Design review of a minibinder against Myxococcales phosphoglycolate phosphatase

Target, phosphoglycolate phosphatase: MGAMRPTVLLFDIDGTLVTTGGAGRRSMELAFQQLHGRPDACDSFKMSGMTDRAIVRKGLHAIGAEDSEAAIDALIAAYVAHLTQEVHRVDEQNYRVFPGMREAVREARSRAGFAVGLGTGNVREGARVKLERVSIYDQFDFGGFGCDNEDRVELIRCGAKAGAARLGLPMEECRVVIIGDTPKDVHAARGIGAECIGVGTGSYTPEVLMEAGATVAFPDFTHRDALAVLLGGR

Starting binder, 73 residues: MRRYEKVEVDEGFYALRDRETREWRAVLYYDEQKGAYFWYARRPGSRSSRDASPIEEITEEEAERRLRAVLSR

Computed backbone of the complex, before any changes:
């Protein structure tokens, strides 16, 4: 009988698991205000799908400032400090887990042969701050984080290897699935040979995510097929 | 007229898709941080979006050639 393939799931955070009601953007604005007097540094580009380090680097370029590793580290530290406060300044109605995601994570964690983690451009402490606000951080045993690599393909690869290791396997012997809301999530999945389940809960429609090469895409995880696909149903 | 069109789905991220069905044929992505182009494509004749070429780092010249080849169809 064909058993389910050992599976590593990597969930993105913003636009996939949760909306933070603007806390992330506001914290970036506050960090740039604090260190450079330029809260507008990131106004000229989309942050969606970018890693925290990439956002900060691009913001520094936009204001004509030096993008040394020390300057980036300082901005990341300031960002996390502001984020720690800002997540608590958003009303509950504007800070929520997207429909179907709590059930999806719970169901996947209950399955033998599943490793459930994060695949995110957030630095680790930022991810913790965002997800503790909605009491789901402890559901994710590992992850690929923005502090691991500025390149989303490589941070996702780190997450996939970590998940496979928890199953006692090399990642090449596992089904690896990226759950995300941006074309950058799709690209990262393609970069490591993983499946990508797109969700229309961020800035991009399921149609756009399929055009970018997602394996499958849904408006959100209440769609009747989404959980089955996540858990390996075809 | 032409079967395929190029659509920018994100900054630097271009989907080459069938005009009529909207099914993706190939993706070209320019990574500004790396200064490099990346390409992946659906295998010819495939009915599954899973059946794609491995992602490939390519030169600007190769990107232009591949774009022209697909978009001339």
């Amino acid at each position: 009988m064909g058993a389910m393939r050992p599976t590593v799931l990597l969930f993105d955070i913003d636009g996939t698991l949760v909306t933070t009601g603007g806390a992330g953007r506001r914290s970036m604005e506050l960090a740039f205000q604090q260190l450079h007097g330029r809260p507008d540094a990131c106004d000229s580009f989309k942050m969606s799908g970018m890693t925290d380090r990439a956002i900060v680097r691009k913001g520094l370029h936009a204001i004509g400032a030096e993008d040394s590793e020390a300057a980036i580290d300082a901005l990341i530290a300031a960002y996390v400090a502001h984020l720690t406060q800002e997540v608590h300044r958003v009303d509950e109605q504007n800070y929520r887990v997207f429909p179907g995601m709590r059930e999806a994570v719970r169901e996947a964690r209950s399955r033998a042969g599943f490793a459930v983690g994060l695949g995110t451009g957030n630095v680790r402490e930022g991810a913790r701050v965002k997800l503790e606000r909605v009491s789901i951080y402890d559901q994710f045993d590992f992850g690929g984080f923005g502090c691991d690599n500025e390149d989303r393909v490589e941070l996702i690869r780190c997450g996939a290897k970590a998940g496979a290791a928890r199953l006692g396997l090399p990642m090449e012997e596992c089904r690896v699935v990226i759950i995300g809301d941006t074309p950058k999530d799709v690209h990262a999945a393609r970069g490591i040979g993983a499946e990508c389940i797109g969700v229309g809960t961020g800035s991009y429609t399921p149609e756009v995510l399929m055009e970018a090469g997602a394996t499958v895409a849904f408006p959100d995880f209440t769609h009747r097929d989404a959980l089955a696909v996540l858990l390996g149903g075809r | 007229m032409r079967r395929y069109e190029k659509v920018e789905v994100d900054e630097g991220f271009y989907a080459l898709r069938d005009r009529e069905t909207r099914e993706w044929r190939a993706v070209l992505y320019y990574d500004e941080q790396k200064g490099a182009y990346f390409w992946y494509a659906r295998r010819p004749g495939s009915r599954s979006s899973r059946d794609a070429s491995p992602i490939e780092e390519i030169t600007e010249e190769e990107a232009e050639r591949r774009l022209r080849a697909v978009l001339s169809r």

The site centred on two helical stretches of the target, one bearing P183, K184, H187 and R190, the other V208, E211 and A212. The binder laid its strands across them, while its loops reached target K58, D151, E195 and T215. All structures and binding changes described here were predicted by computation, and none was measured. Each variant was made from the reference, meaning the best design so far, and mutated residues always belong to the binder.

1. D10E, A52L and I55K came together. D10 had formed a salt bridge with target K184 and a hydrogen bond with Y204, A52 had grazed R190, and I55 had rested against H187, R190 and G191. Against the reference, the variant lost heavily on predicted affinity. No reliable pose emerged. A lysine near target R190 may have been repelled, though the longer acid or the leucine could also have been responsible.

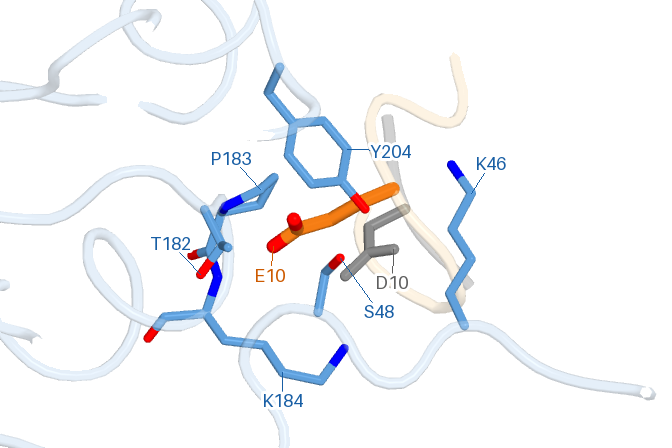
D10E overlaid on the earlier pose near target K184 and Y204, with the old side chain gray, the new one orange and target residues blue. The close-ups each come from a single predicted structure, whose polar contacts are dashed; the description keeps to bonds found in a majority of the models.

2. E11T, V27I and Y29N altered a salt bridge to target K58 and contacts with A212 and H187, respectively. Set against the reference, the variant was a much weaker predicted binder. It could not be placed with confidence. Losing the charge pair or the aromatic cover over target H187 was a plausible cause.

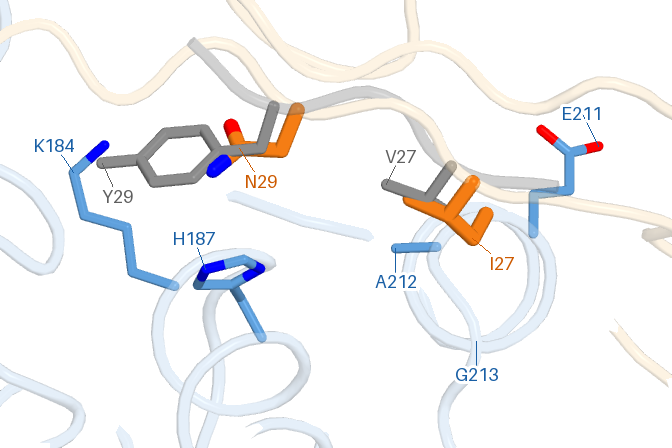
V27I and Y29N, with target H187 and A212.

3. V9R, E11D and R50W replaced a valine lying against target P183 and V208, the partner of target K58, and an arginine paired with E195. Modelled binding deteriorated sharply, and the binding mode was uncertain. Arginine may have been a poor fit for the valine's nonpolar patch, but its effect was not isolated.

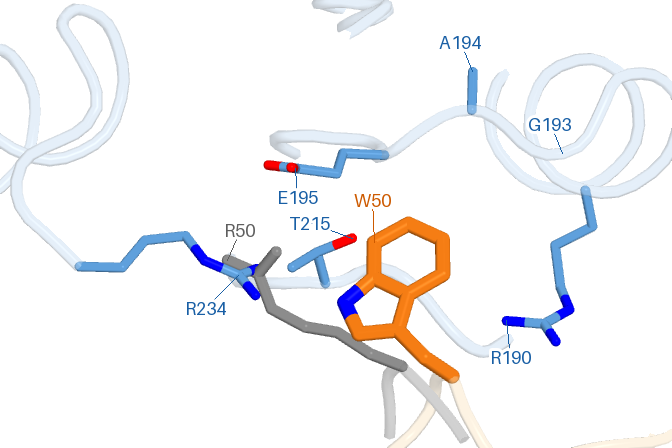
R50W, with target E195, T215 and R234.

4. V9L, Y29F and Q33D were assessed together. V9 had touched target P183 and V208, Y29 had met H187, and Q33 had brushed target R57 and E150. The binder was predicted to underperform the reference. L9 shifted onto target V208, E211 and A212, F29 kept H187, and D33 skimmed target A54. Binder D10, R50 and I55 each lost some packing, suggesting a wider disturbance that no single mutation could be blamed for.

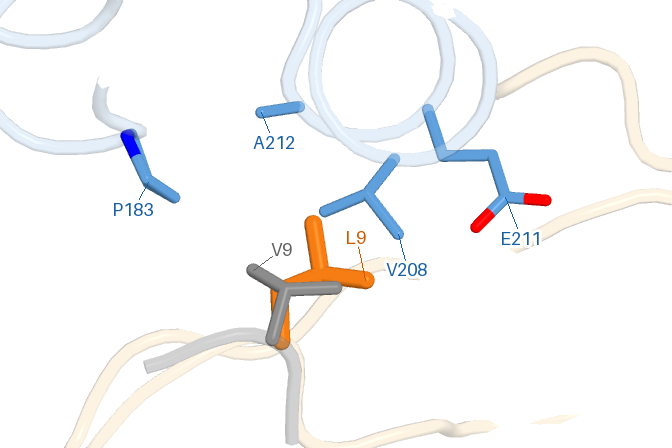
V9L, with target P183, V208, E211 and A212.

5. D10I, F13G and R17E changed the partner of target K184, a ring spanning P183, H187 and A212, and the partner of E211. Modelled in complex with the target, the variant seemed a far weaker binder. No dependable pose was found, perhaps because an anchoring acid and a central ring were both gone, and an acid now stood where target E211 had met a base.

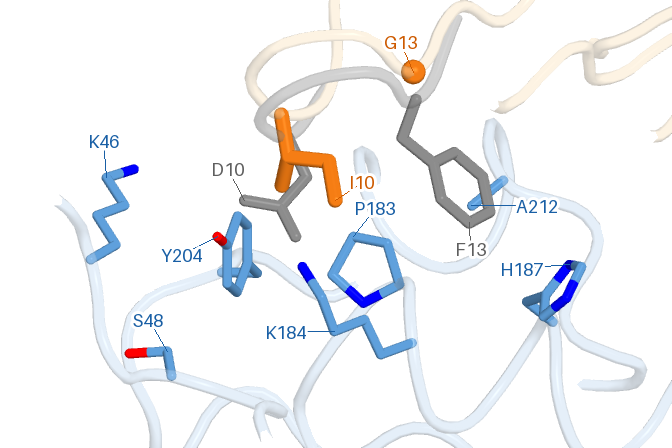
D10I and F13G overlaid on the earlier pose, with target P183, K184, H187 and Y204.

6. A52P replaced a loop alanine that had only grazed target R190. The model suggested that it left affinity about where it was, and it was not kept. Proline settled against R190, while binder W24 lost that contact and binder R50 lost its salt bridge to E195. The gain and losses may have cancelled.

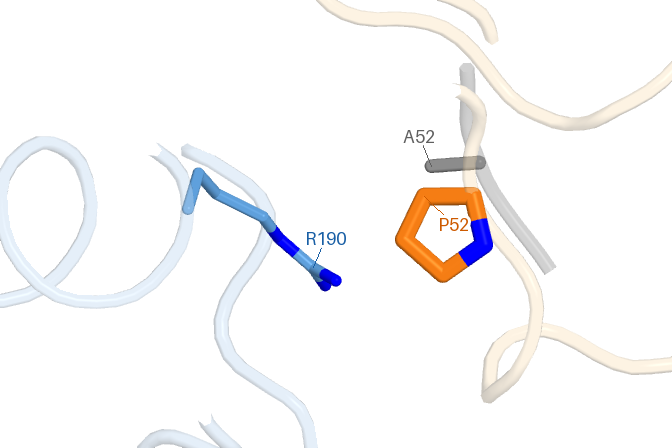
A52P, with target R190.

7. V27A, E32Y and R50Q changed a contact with target A212 and salt bridges to target K58 and E195. On computed affinity, the variant lost to the reference by a wide margin. Its placement was unreliable, so reduced packing and lost charge pairing remained only candidate explanations.

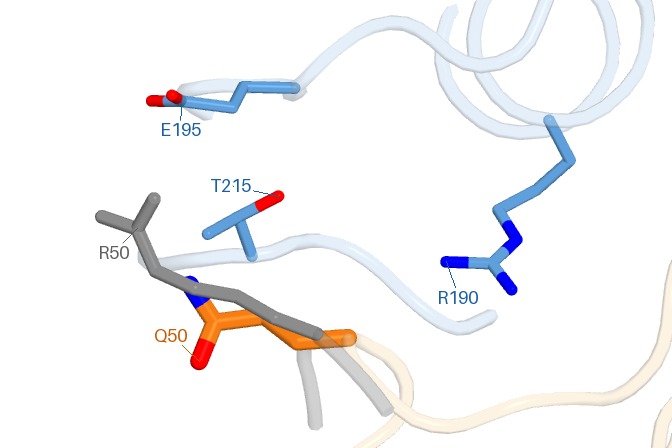
R50Q, with target R190, E195 and T215.

8. Q33A shortened a loop residue at the fringe of target R57 and E150. Set against the reference, the variant was predicted to be a roughly equivalent binder, and the starting design stayed. Alanine made no lasting target contact, suggesting that the glutamine had contributed little in this background.

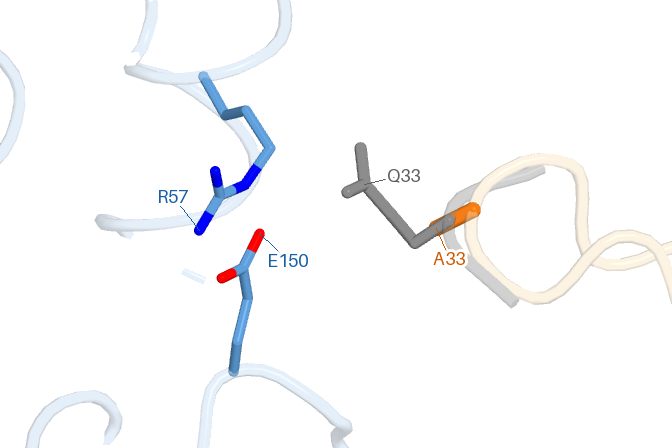
Q33A, with target R57 and E150.

9. V9I, S48N and S49N were combined. V9 had touched target P183 and V208, binder S48 had no stable contact, and S49 had hydrogen-bonded to R190 and the T215 backbone. Predicted binding improved, and this variant became the reference. I9 lay against target V208 and A212, while N48 stayed free. N49 kept its backbone bond to R190, bonded to the A214 backbone and packed against A214 and T215. A closer fit at either position 9 or 49 could have explained the gain.

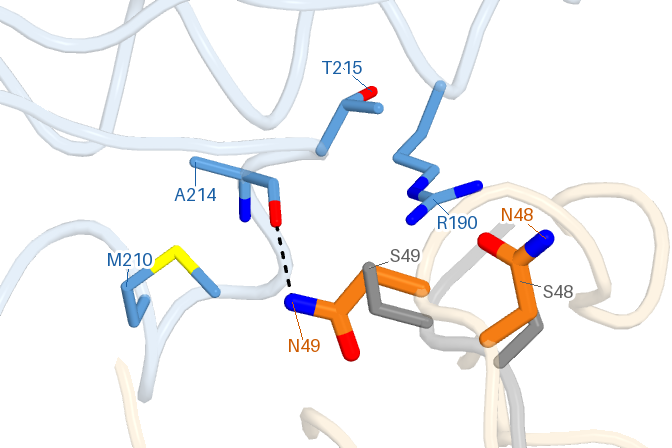
S49N and S48N, with target R190, A214 and T215.

10. K34Q, R50Y and A52K were assessed next. K34 had paired with target D151, R50 had paired with E195 and touched T215, and A52 had brushed R190. The binder greatly underperformed the reference in the prediction. Q34 scarcely reached D151, Y50 kept the packing without the salt bridge, and K52 skimmed R190 and G193. Lost charge pairs and a lysine beside target R190 may both have mattered.

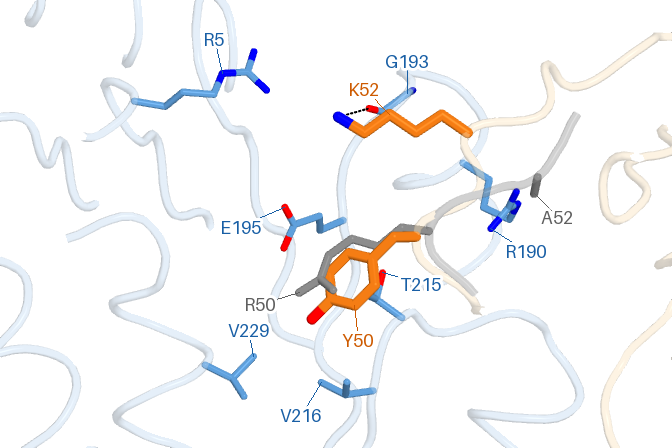
R50Y and A52K, with target R190, G193, E195 and T215.

11. F13E replaced the strand residue covering target P183, K184 and H187. In the modelled complex, the variant appeared to bind far more weakly. E13 formed a salt bridge with K184 and still touched H187, but left P183. Binder F38 also lost H187, and binder E11 lost target K58. The new charge pair, even with gains elsewhere, apparently could not replace the ring's broad nonpolar surface.

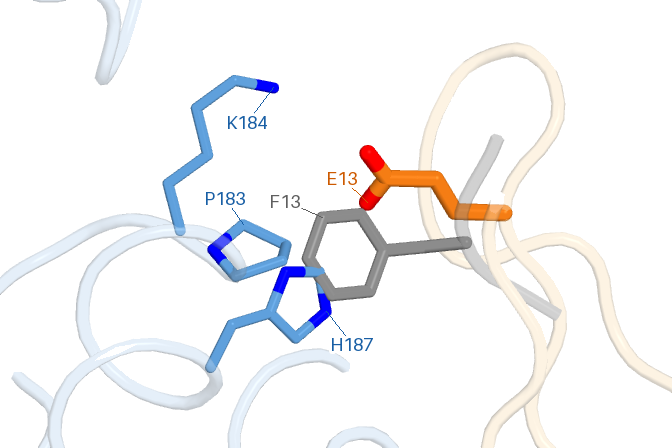
F13E, with target P183, K184 and H187.

12. E11Y, N49A and I55D changed the partner of target K58, the side chain bonded to the A214 backbone, and a contact with H187, R190 and G191. The model put affinity far lower than before and gave no trustworthy pose. Each mutation removed a different kind of interaction, and any could have contributed.

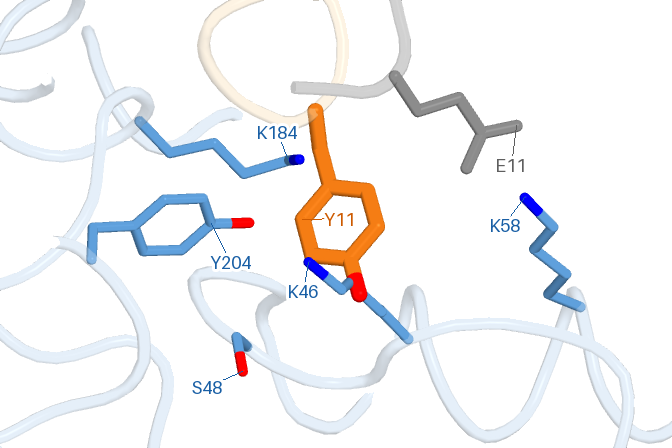
E11Y overlaid on the earlier pose, with target K46, K58 and K184.

13. K34L replaced the loop lysine paired with target D151. Against the reference, the variant lost on predicted affinity. Leucine hardly reached the aspartate, and binder N49 and R50 lost some packing. The result suggested that this peripheral salt bridge was useful, since a nonpolar side chain offers a carboxylate little.

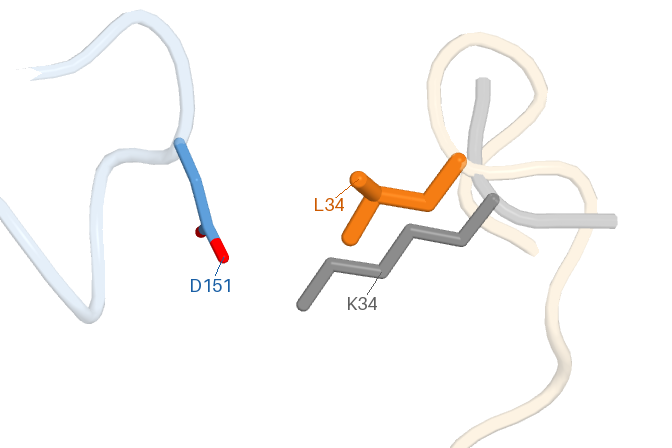
K34L, with target D151.

14. I55V trimmed a loop residue that had rested against target H187, R190 and G191. The variant was a stronger predicted binder than the reference and replaced it. V55 kept R190 and G191, while binder Y40 gained contact with H187. The smaller side chain may have let the tyrosine settle onto the histidine.

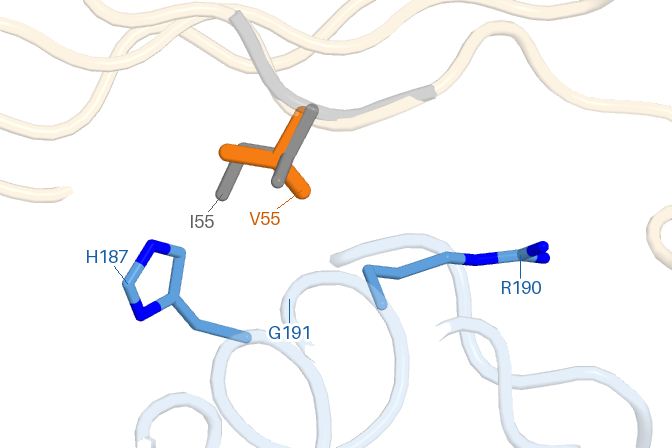
I55V, with target H187, R190 and G191.

15. S46D, A52P and R73Q changed loop residues, of which only A52 had even brushed the target, at R190. Computed binding improved, and all three were carried forward. P52 packed against R190, D46 and Q73 made no stable contact, and binder R50 lost T215. Proline alone had made little difference in variant 6, so the contacts did not fully explain the gain. The changed background or more negative overall charge may have helped.

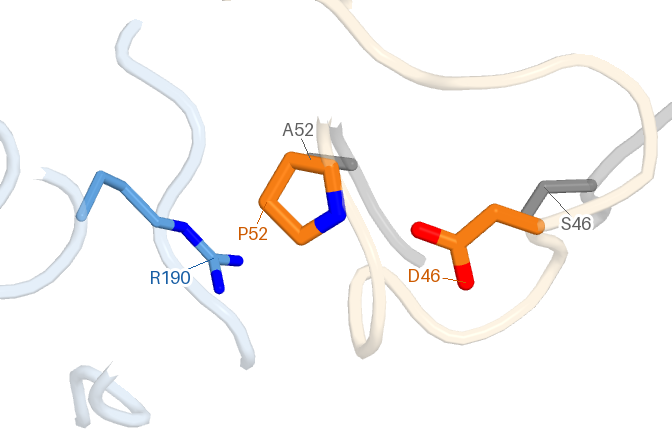
A52P and S46D, with target R190.

16. N49M was assessed alone, replacing the asparagine that had bonded to the target A214 backbone and touched T215. The binder was predicted to fall far short of the reference. Methionine kept only the main-chain bond to R190, suggesting that this position needed a compact polar side chain able to bond to the target backbone.

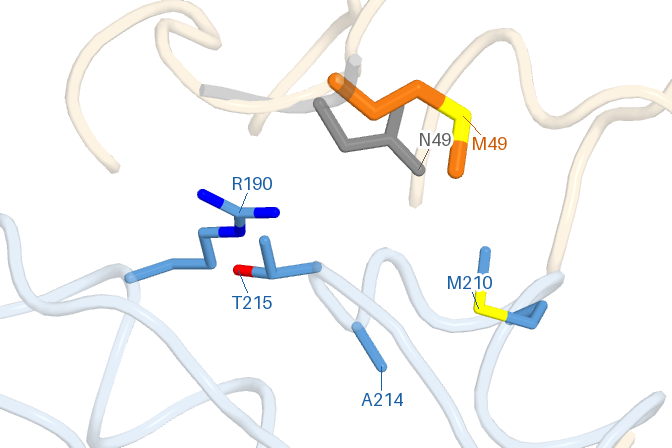
N49M, with target R190, A214 and T215.

The best design was variant 15, carrying V9I, S46D, S48N, S49N, A52P, I55V and R73Q. It was predicted to bind far better than the start, with a confidently modelled interface.

Final binder: MRRYEKVEIDEGFYALRDRETREWRAVLYYDEQKGAYFWYARRPGDRNNRDPSPVEEITEEEAERRLRAVLSQ

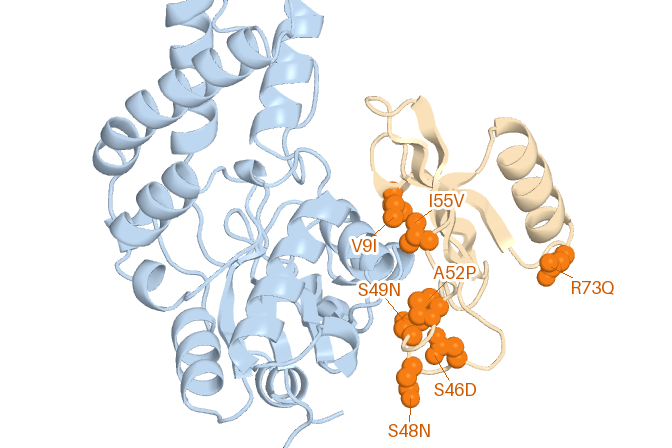
The final complex, with the target pale blue, the binder pale orange and side chains that differ from the start as orange spheres.

Overall, the predictions favored a nonpolar and aromatic centre, with binder F13, Y29 and Y40 around target H187, and I9 and V27 against A212. Of these, only F13 was tested alone. Beside target R190 they favored valine over isoleucine at binder position 55 and accepted proline at 52. At position 49 they favored asparagine, hydrogen-bonded to the target backbone.

Around that centre, the favored design kept complementary charges: binder D10 with target K46 and K184, binder E11 and E32 with target K58, binder R17 with target E211, and binder K34 with target D151. Only the K34 pair was probed separately. Binder R50 was a less certain requirement, since it ended without its salt bridge and close to the like charge of target R234. The changes to avoid, on these predictions, were an acid at binder position 13, a long nonpolar side chain at 49 and loss of the positive charge at 34. Combined mutations also argued, less directly, against charges at 9 or 55 and against removing the acids at 10, 11 and 32.